The binder covered a largely helical surface of a Streptomyces MarR family winged helix-turn-helix transcriptional regulator, where a patch of leucines and valines lay among arginines and polar side chains. All structures and binding outcomes described here were computed rather than measured.

Target sequence: MSLTTVGALNRLEREGPIRLTALAAAEGIAQPSMTVLVQRLEAQGLATRVGHPEDGRVRLVAITDAGRELMAERRHTQSARVAGLLAALPEQDVQALGEALRTALPIVQRMVQAVPHPGVPGGGSAP

Starting binder, 75 residues: MSKKEIKKYLLGLLIRLAGLLFSKIDEYDEDEGVDYVDFFIDLLKKLGLDDIVEKHKDDFYAADDYVKRRFRRAQ

Here is the predicted structure of the unmutated complex.
Amino acid sequence: MSLTTVGALNRLEREGPIRLTALAAAEGIAQPSMTVLVQRLEAQGLATRVGHPEDGRVRLVAITDAGRELMAERRHTQSARVAGLLAALPEQDVQALGEALRTALPIVQRMVQAVPHPGVPGGGSAP
Amino acid sequence: MSKKEIKKYLLGLLIRLAGLLFSKIDEYDEDEGVDYVDFFIDLLKKLGLDDIVEKHKDDFYAADDYVKRRFRRAQ
């Protein structure tokens, strides 16, 4: 299953039914490519079309129960692989990786907070 | 860029870099796509950083969306 397919299924699972055009935009691919992808998912029983709650003529893409089960199985397999990669490292390196990640996120936050006005470009120059 | 946009961009690049490194390690399984945010969350939890996951999970998804929109993939 391609990276784009996994991303589309994950989004449908998290956000619920969505228009095909919005799904294509959110996943950063062209609408014709998303159309082919959704047709394949429908043929596999992993996605389906449903009506919009407010306008039944609007068709949305939704993940099926089979699609959810597939994503759960893939997460389990991926999680086992991550565990295996970490188990191959010395304990000191695992601990160092954890501390590096714990340090990096606050630093990114502090960088953003320490920049007084670069988020206000000169083109928008109101005091 | 706003502070929010800078934060999303840098966090999204970190998440994407981590996911790309994971996919390179496992590149012989080319049919197995990786969702970068799910990978990153699972990695953080395995490293004992559940507090960071709970605090930032929505930020991770927002950051990934920002990067996807700026760096469209060819099909």
């Amino acid at each position: 299953m391609s990276l784009t397919t996994v991303g589309a299924l994950n989004r449908l699972e998290r956000e619920g039914p969505i228009r095909l055009t919005a799904l294509a935009a959110a996943e950063g691919i062209a609408q014709p490519s998303m159309t082919v992808l959704v047709q394949r998912l429908e043929a596999q029983g992993l996605a389906t079309r449903v009506g919009h709650p407010e306008d039944g003529r609007v068709r949305l893409v939704a993940i099926t129960d089979a699609g959810r089960e597939l994503m759960a199985e893939r997460r389990h397999t991926q999680s086992a692989r991550v565990a295996g990669l970490l188990a191959a490292l010395p304990e000191q390196d695992v601990q160092a990786l954890g501390e590096a990640l714990r340090t990096a996120l606050p630093i990114v936050q502090r960088m953003v907070q320490a920049v007084p006005h670069p988020g206000v470009p000169g083109g928008g120059s109101a005091p | 860029m706003s502070k929010k946009e800078i934060k999303k961009y840098l966090l999204g690049l970190l998440i994407r870099l981590a996911g790309l490194l994971f996919s390179k390690i496992d590149e012989y399984d080319e049919d197995e796509g990786v969702d970068y945010v799910d990978f990153f969350i699972d990695l953080l939890k395995k490293l004992g950083l559940d507090d960071i996951v709970e605090k930032h999970k929505d930020d991770f998804y927002a950051a990934d969306d920002y990067v996807k929109r700026r760096f469209r993939r060819a099909q």

The binder's three helices rested on hydrophobic target residues from V82 to V112, while the loop after helix 1 met the target's N-terminus. Each step made substitutions in the best binder so far, called the reference.

## Step 1: K7R, E32A, L49P

Predicted affinity fell with K7R, E32A and L49P. In helix 1, K7 had hydrogen-bonded to target Q109, while loop residue L49 lay against target G98 and R102. Proline may have strained that loop, but the variant could not be placed reliably, leaving the cause uncertain.

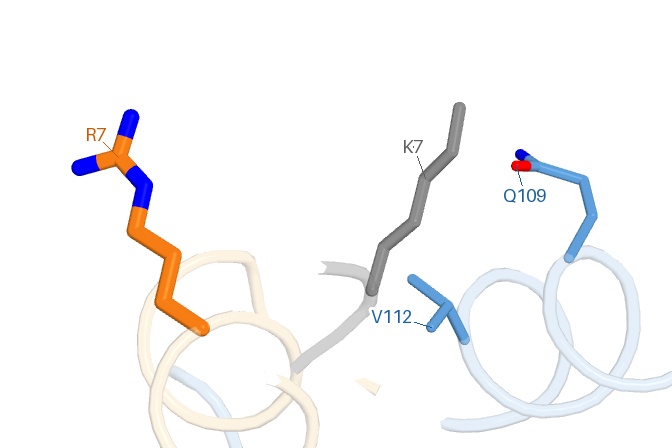
K7R overlaid on the earlier pose near target Q109 and V112, with the old side chain gray, the new one orange and target residues blue. Only one of the repeated predictions is pictured each time, with dashes for its possible hydrogen bonds; the discussion ignores those that don't recur across predictions.

## Step 2: L14M, H56M

L14M and H56M brought a predicted gain and became part of the reference. In helix 3, H56 had made no lasting contact, whereas M56 settled against target L105 and Q109. M14 had no stable partner, so flexible, nonpolar M56 was the likelier contributor, although neither substitution was tested alone.

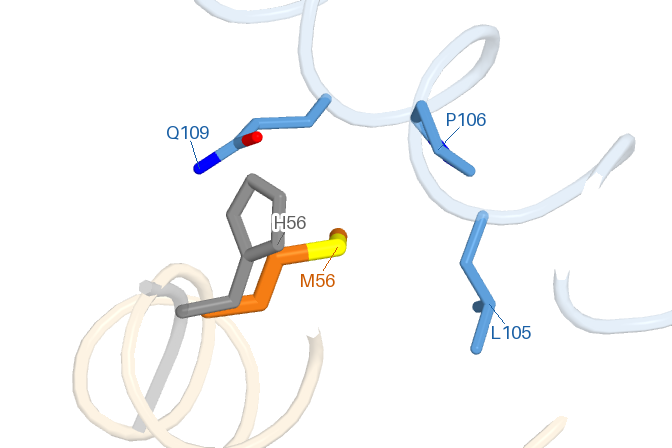
H56M beside target L105, P106 and Q109.

## Step 3: D31M, D35K, L44Y, D51L

Together, D31M, D35K, L44Y and D51L caused a large predicted loss. In the reference, D31 and D35 hydrogen-bonded to target M1 and N10, L44 touched target L101 and L105, and D51 paired with target R102. No dependable pose emerged, but removing acids beside an arginine-rich surface was plausibly costly.

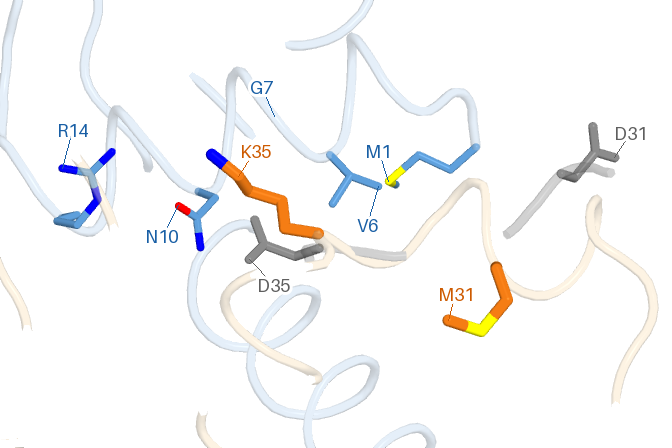
D35K and D31M with target M1, V6, G7, N10 and R14.

## Step 4: D35N, D38H, F39L, L44I

The variant with D35N, D38H, F39L and L44I was predicted to bind more weakly. Hydrogen bonds to target N10 survived, but H38 lacked the aspartate's salt bridge to target R75. Also in helix 2, L39 lost target V82, and I44 only grazed target L101 and L105. Both charge pairing and hydrophobic fit may have suffered.

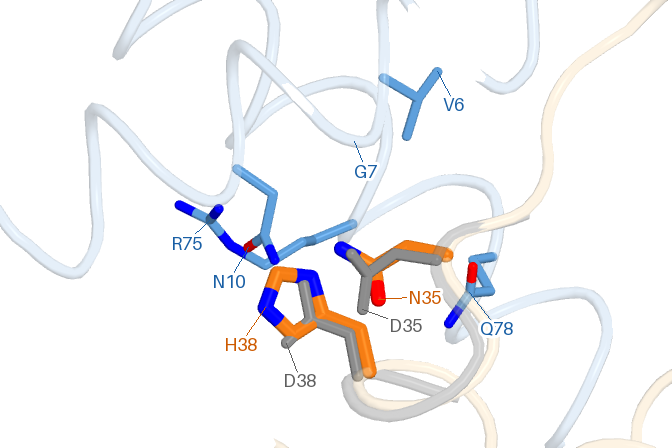
D38H and D35N near target N10, R75 and Q78.

## Step 5: D31S, Y36F

D31S and Y36F left predicted affinity essentially unchanged, and the reference stood. S31 gave up a backbone hydrogen bond to target M1, while F36 rested on target L3 as tyrosine had. Neither that bond nor the tyrosine hydroxyl seemed essential.

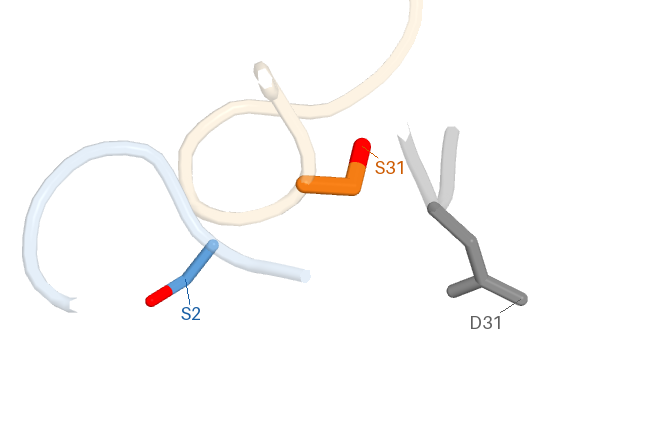
D31S near target S2, with the old binder overlaid on the new pose.

## Step 6: F22M, M56I

A predicted loss followed F22M and M56I. The F22 ring in helix 1 had covered target R81, V82 and L85, and methionine held none of these contacts. I56 still reached target L105 and Q109. Losing the ring was the more visible change, but branched isoleucine may also have fitted less well.

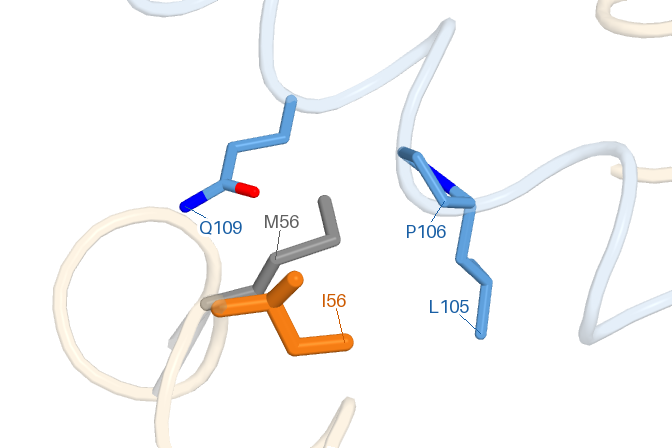
M56I beside target L105, P106 and Q109.

## Step 7: I25P, M56H

With I25P and M56H, predicted affinity fell. Histidine at 56 lost target L105 and only brushed Q109, consistent with a preference for methionine there. Proline removed a marginal contact with target L85 and, lacking a backbone NH, may have disturbed the end of helix 1.

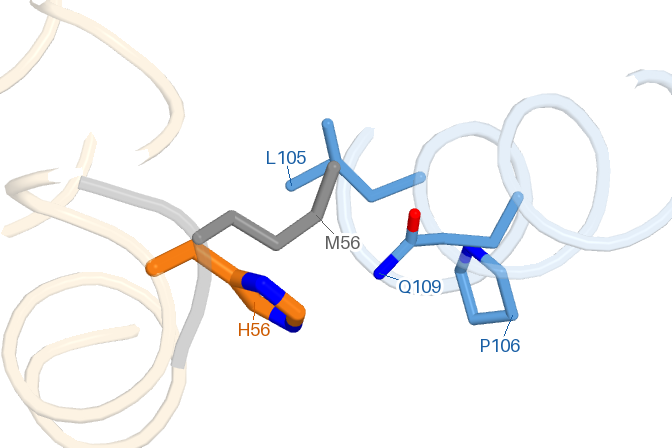
M56H with target L105, P106 and Q109.

## Step 8: E32D, K55E, M56H, D64N

E32D, K55E, M56H and D64N produced a predicted loss. Loop residue D32 gained a salt bridge to target R74, but positions 55 and 56 both let go of target Q109. Position 64 stayed off the interface. The new ion pair apparently could not offset a looser helix 3.

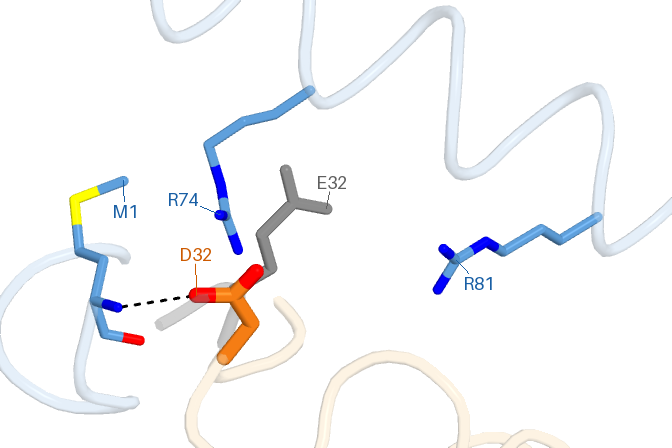
E32D among target M1, R74 and R81.

## Step 9: E32K, F39Y, L43F, L49Y

Predicted affinity fell sharply with E32K, F39Y, L43F and L49Y. F39 and L43 had shared target V82, and L49 had fitted against target G98, L101 and R102. Larger side chains may have crowded these sites, and K32 may have repelled target R74, though no trustworthy pose was available to check.

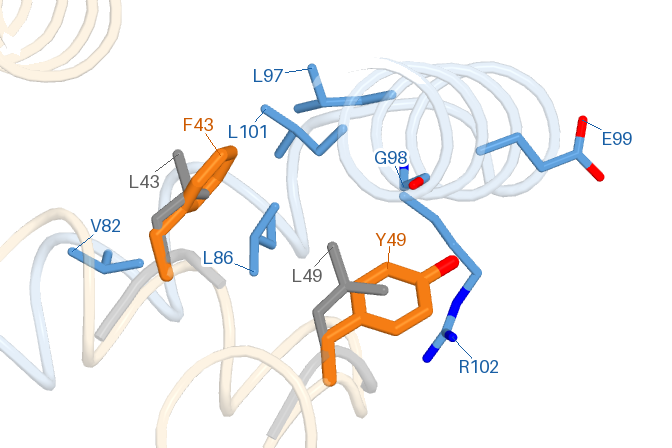
L49Y and L43F with target V82, L86, G98, L101 and R102.

## Step 10: F22V, E32F

F22V and E32F were predicted to leave binding about level and were not kept. V22 retained only a faint touch on target L85, while F32 lay against target R74 and T77, with a backbone hydrogen bond to R74. Either the loop compensated or the ring at 22 was dispensable.

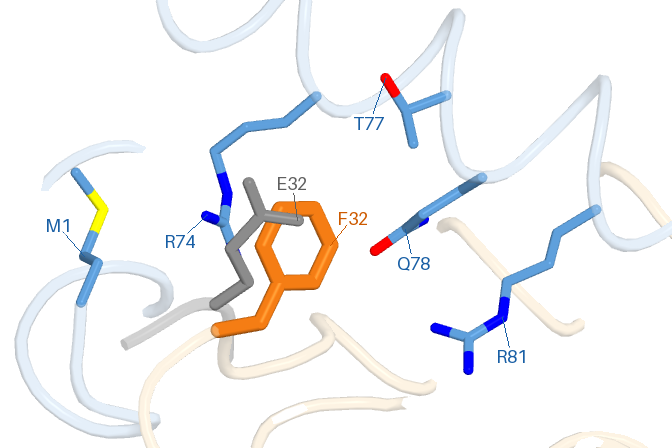
E32F near target R74, T77, Q78 and R81.

## Step 11: E27W, D35K

The pair E27W and D35K gave a large predicted loss. E27 had had no regular partner, whereas D35 had hydrogen-bonded to target N10. As in step 3, which shared D35K, the binder's placement was uncertain. This cast suspicion on the lysine without clearing the tryptophan.

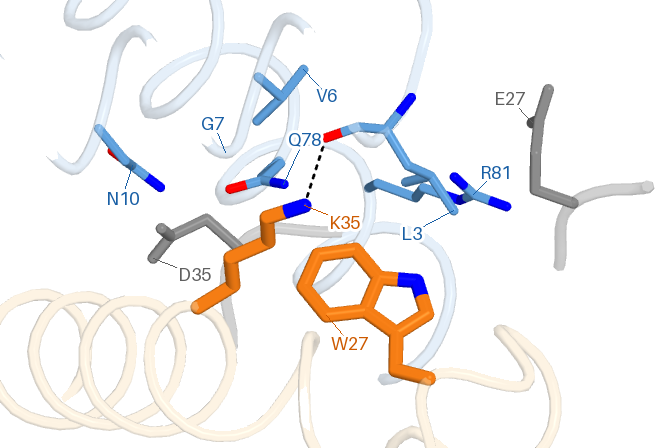
D35K and E27W with target L3, N10, Q78 and R81.

## Step 12: K7R, L11D, D42N, M56L

K7R, L11D, D42N and M56L yielded a binder predicted to bind more weakly. R7 traded target M111 and V112 for V115, D11 lost target V108, and N42 lacked the hydrogen bond to target S79. L56 preserved methionine's contacts. Placing a carboxylate beside the target's valines was one likely penalty.

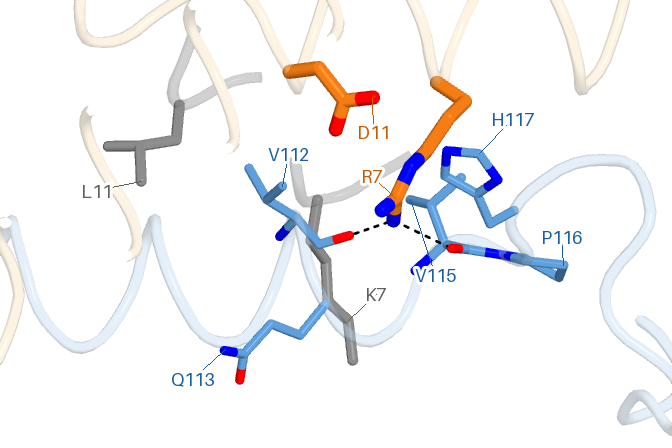
K7R and L11D near target V112, Q113 and V115, with the old binder overlaid on the new pose.

## Step 13: K7G, K8Y, K46E

Predicted affinity rose with K7G, K8Y and K46E, making this the reference. Y8 leaned on target V112, which K8 had scarcely reached, and binder I6 and L10 met target M111, perhaps because glycine made room. In helix 2, E46 kept target A83 and L86 but lost V82 and the hydrogen bonds to S79, so helix 1 seemed the likelier source of the gain.

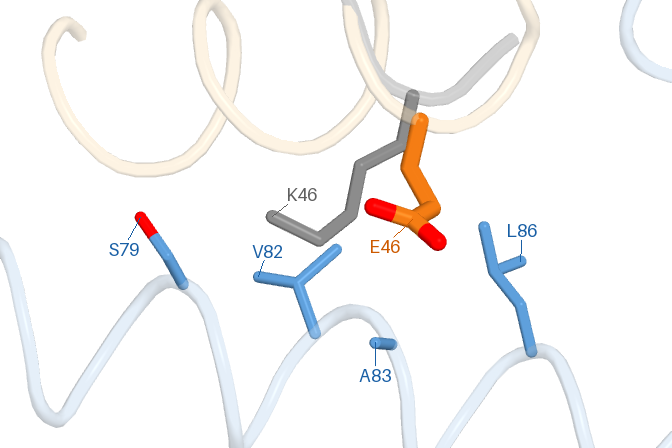
K46E beside target S79, V82, A83 and L86.

## Step 14: I6K, M14L, D31H, M56H

Combining I6K, M14L, D31H and M56H led to a steep predicted loss. K6 hardly reached target M111, and H31 lost the backbone bond to target M1. Both methionines had contacted target L105 in the reference, but L14 merely skimmed it and H56 left it. Thinner hydrophobic coverage probably contributed.

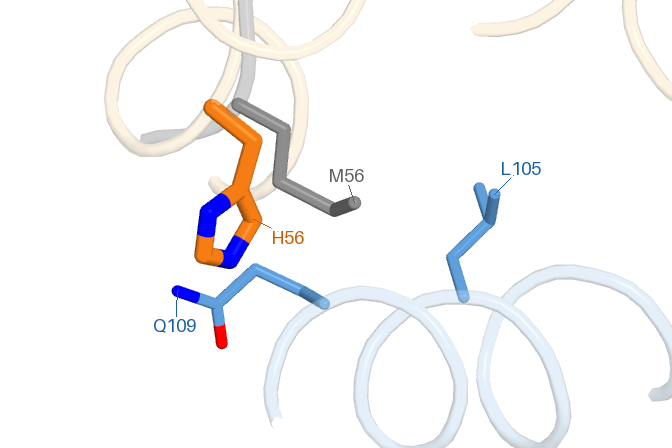
M56H near target L105 and Q109.

## Step 15: L20E, D26E, E32D, V34F

With L20E, D26E, E32D and V34F, the binder was predicted to bind more tightly and became the reference. D26 had by then lost its starting salt bridge to target R81, and the longer glutamate restored it. F34 rested on target L3, which valine had only grazed. E20 and D32 made little or no contact, so added reach at 26 and 34 offered the simplest explanation.

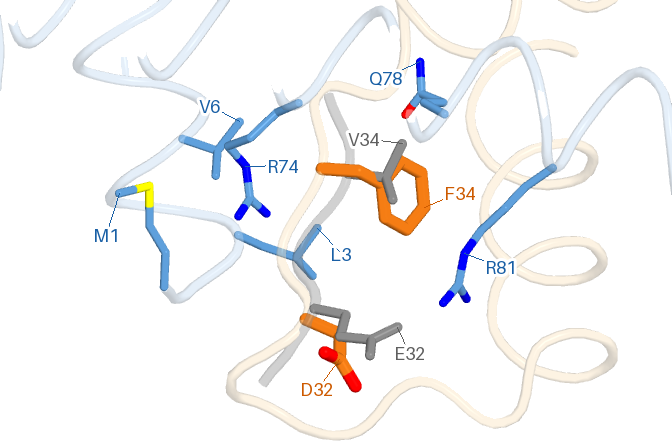
V34F and E32D with target M1, L3, V6 and R74.

## Step 16: Y8R, L49N

Y8R and L49N resulted in a predicted loss. R8 still lay on target V112. N49 exchanged leucine's packing against target G98, L101 and R102 for hydrogen bonds to R102 and the G98 backbone. Such bonds compete with water and may not have repaid the lost nonpolar contact.

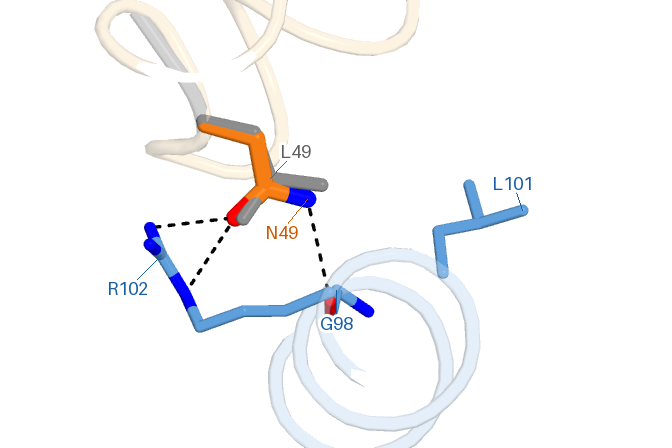
L49N beside target G98, L101 and R102.

## The resulting design

The best design came from step 15 and showed a large predicted gain over the start. It carried K7G, K8Y, L14M, L20E, D26E, E32D, V34F, K46E and H56M.

Final binder: MSKKEIGYYLLGLMIRLAGELFSKIEEYDEDDGFDYVDFFIDLLKELGLDDIVEKMKDDFYAADDYVKRRFRRAQ

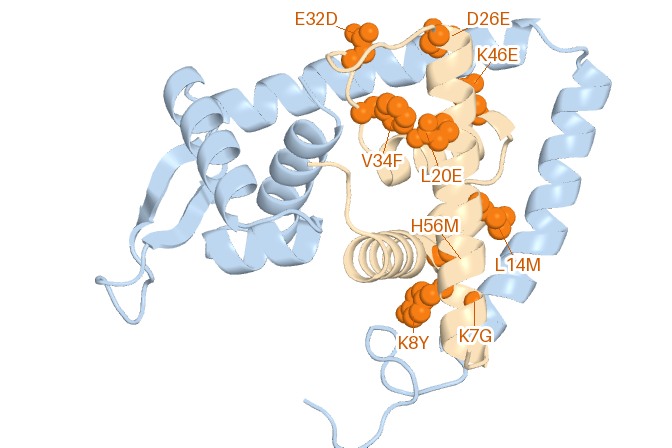
The final complex, with the target pale blue, the binder pale orange and side chains that differ from the start as orange spheres.

The predictions favored broad hydrophobic coverage: binder I6, Y8, L10 and L11 over target V108, M111 and V112; binder F39, L43, L47 and L49 along the target from V82 to R102; and binder M14, L44 and M56 around target L105. Aromatic rings at binder 34 and 36 suited target L3. Around this core, they favored acids at binder 26, 38 and 51, facing target R81, R75 and R102 respectively, with D35 beside target N10.

Since substitutions always came in groups, individual preferences remained inferences. The predictions argued against lysine at binder 35, histidine at 56, charges at 6 or 11, proline at 25 or 49, extra bulk at 39, 43 and 49, and a polar replacement for L49.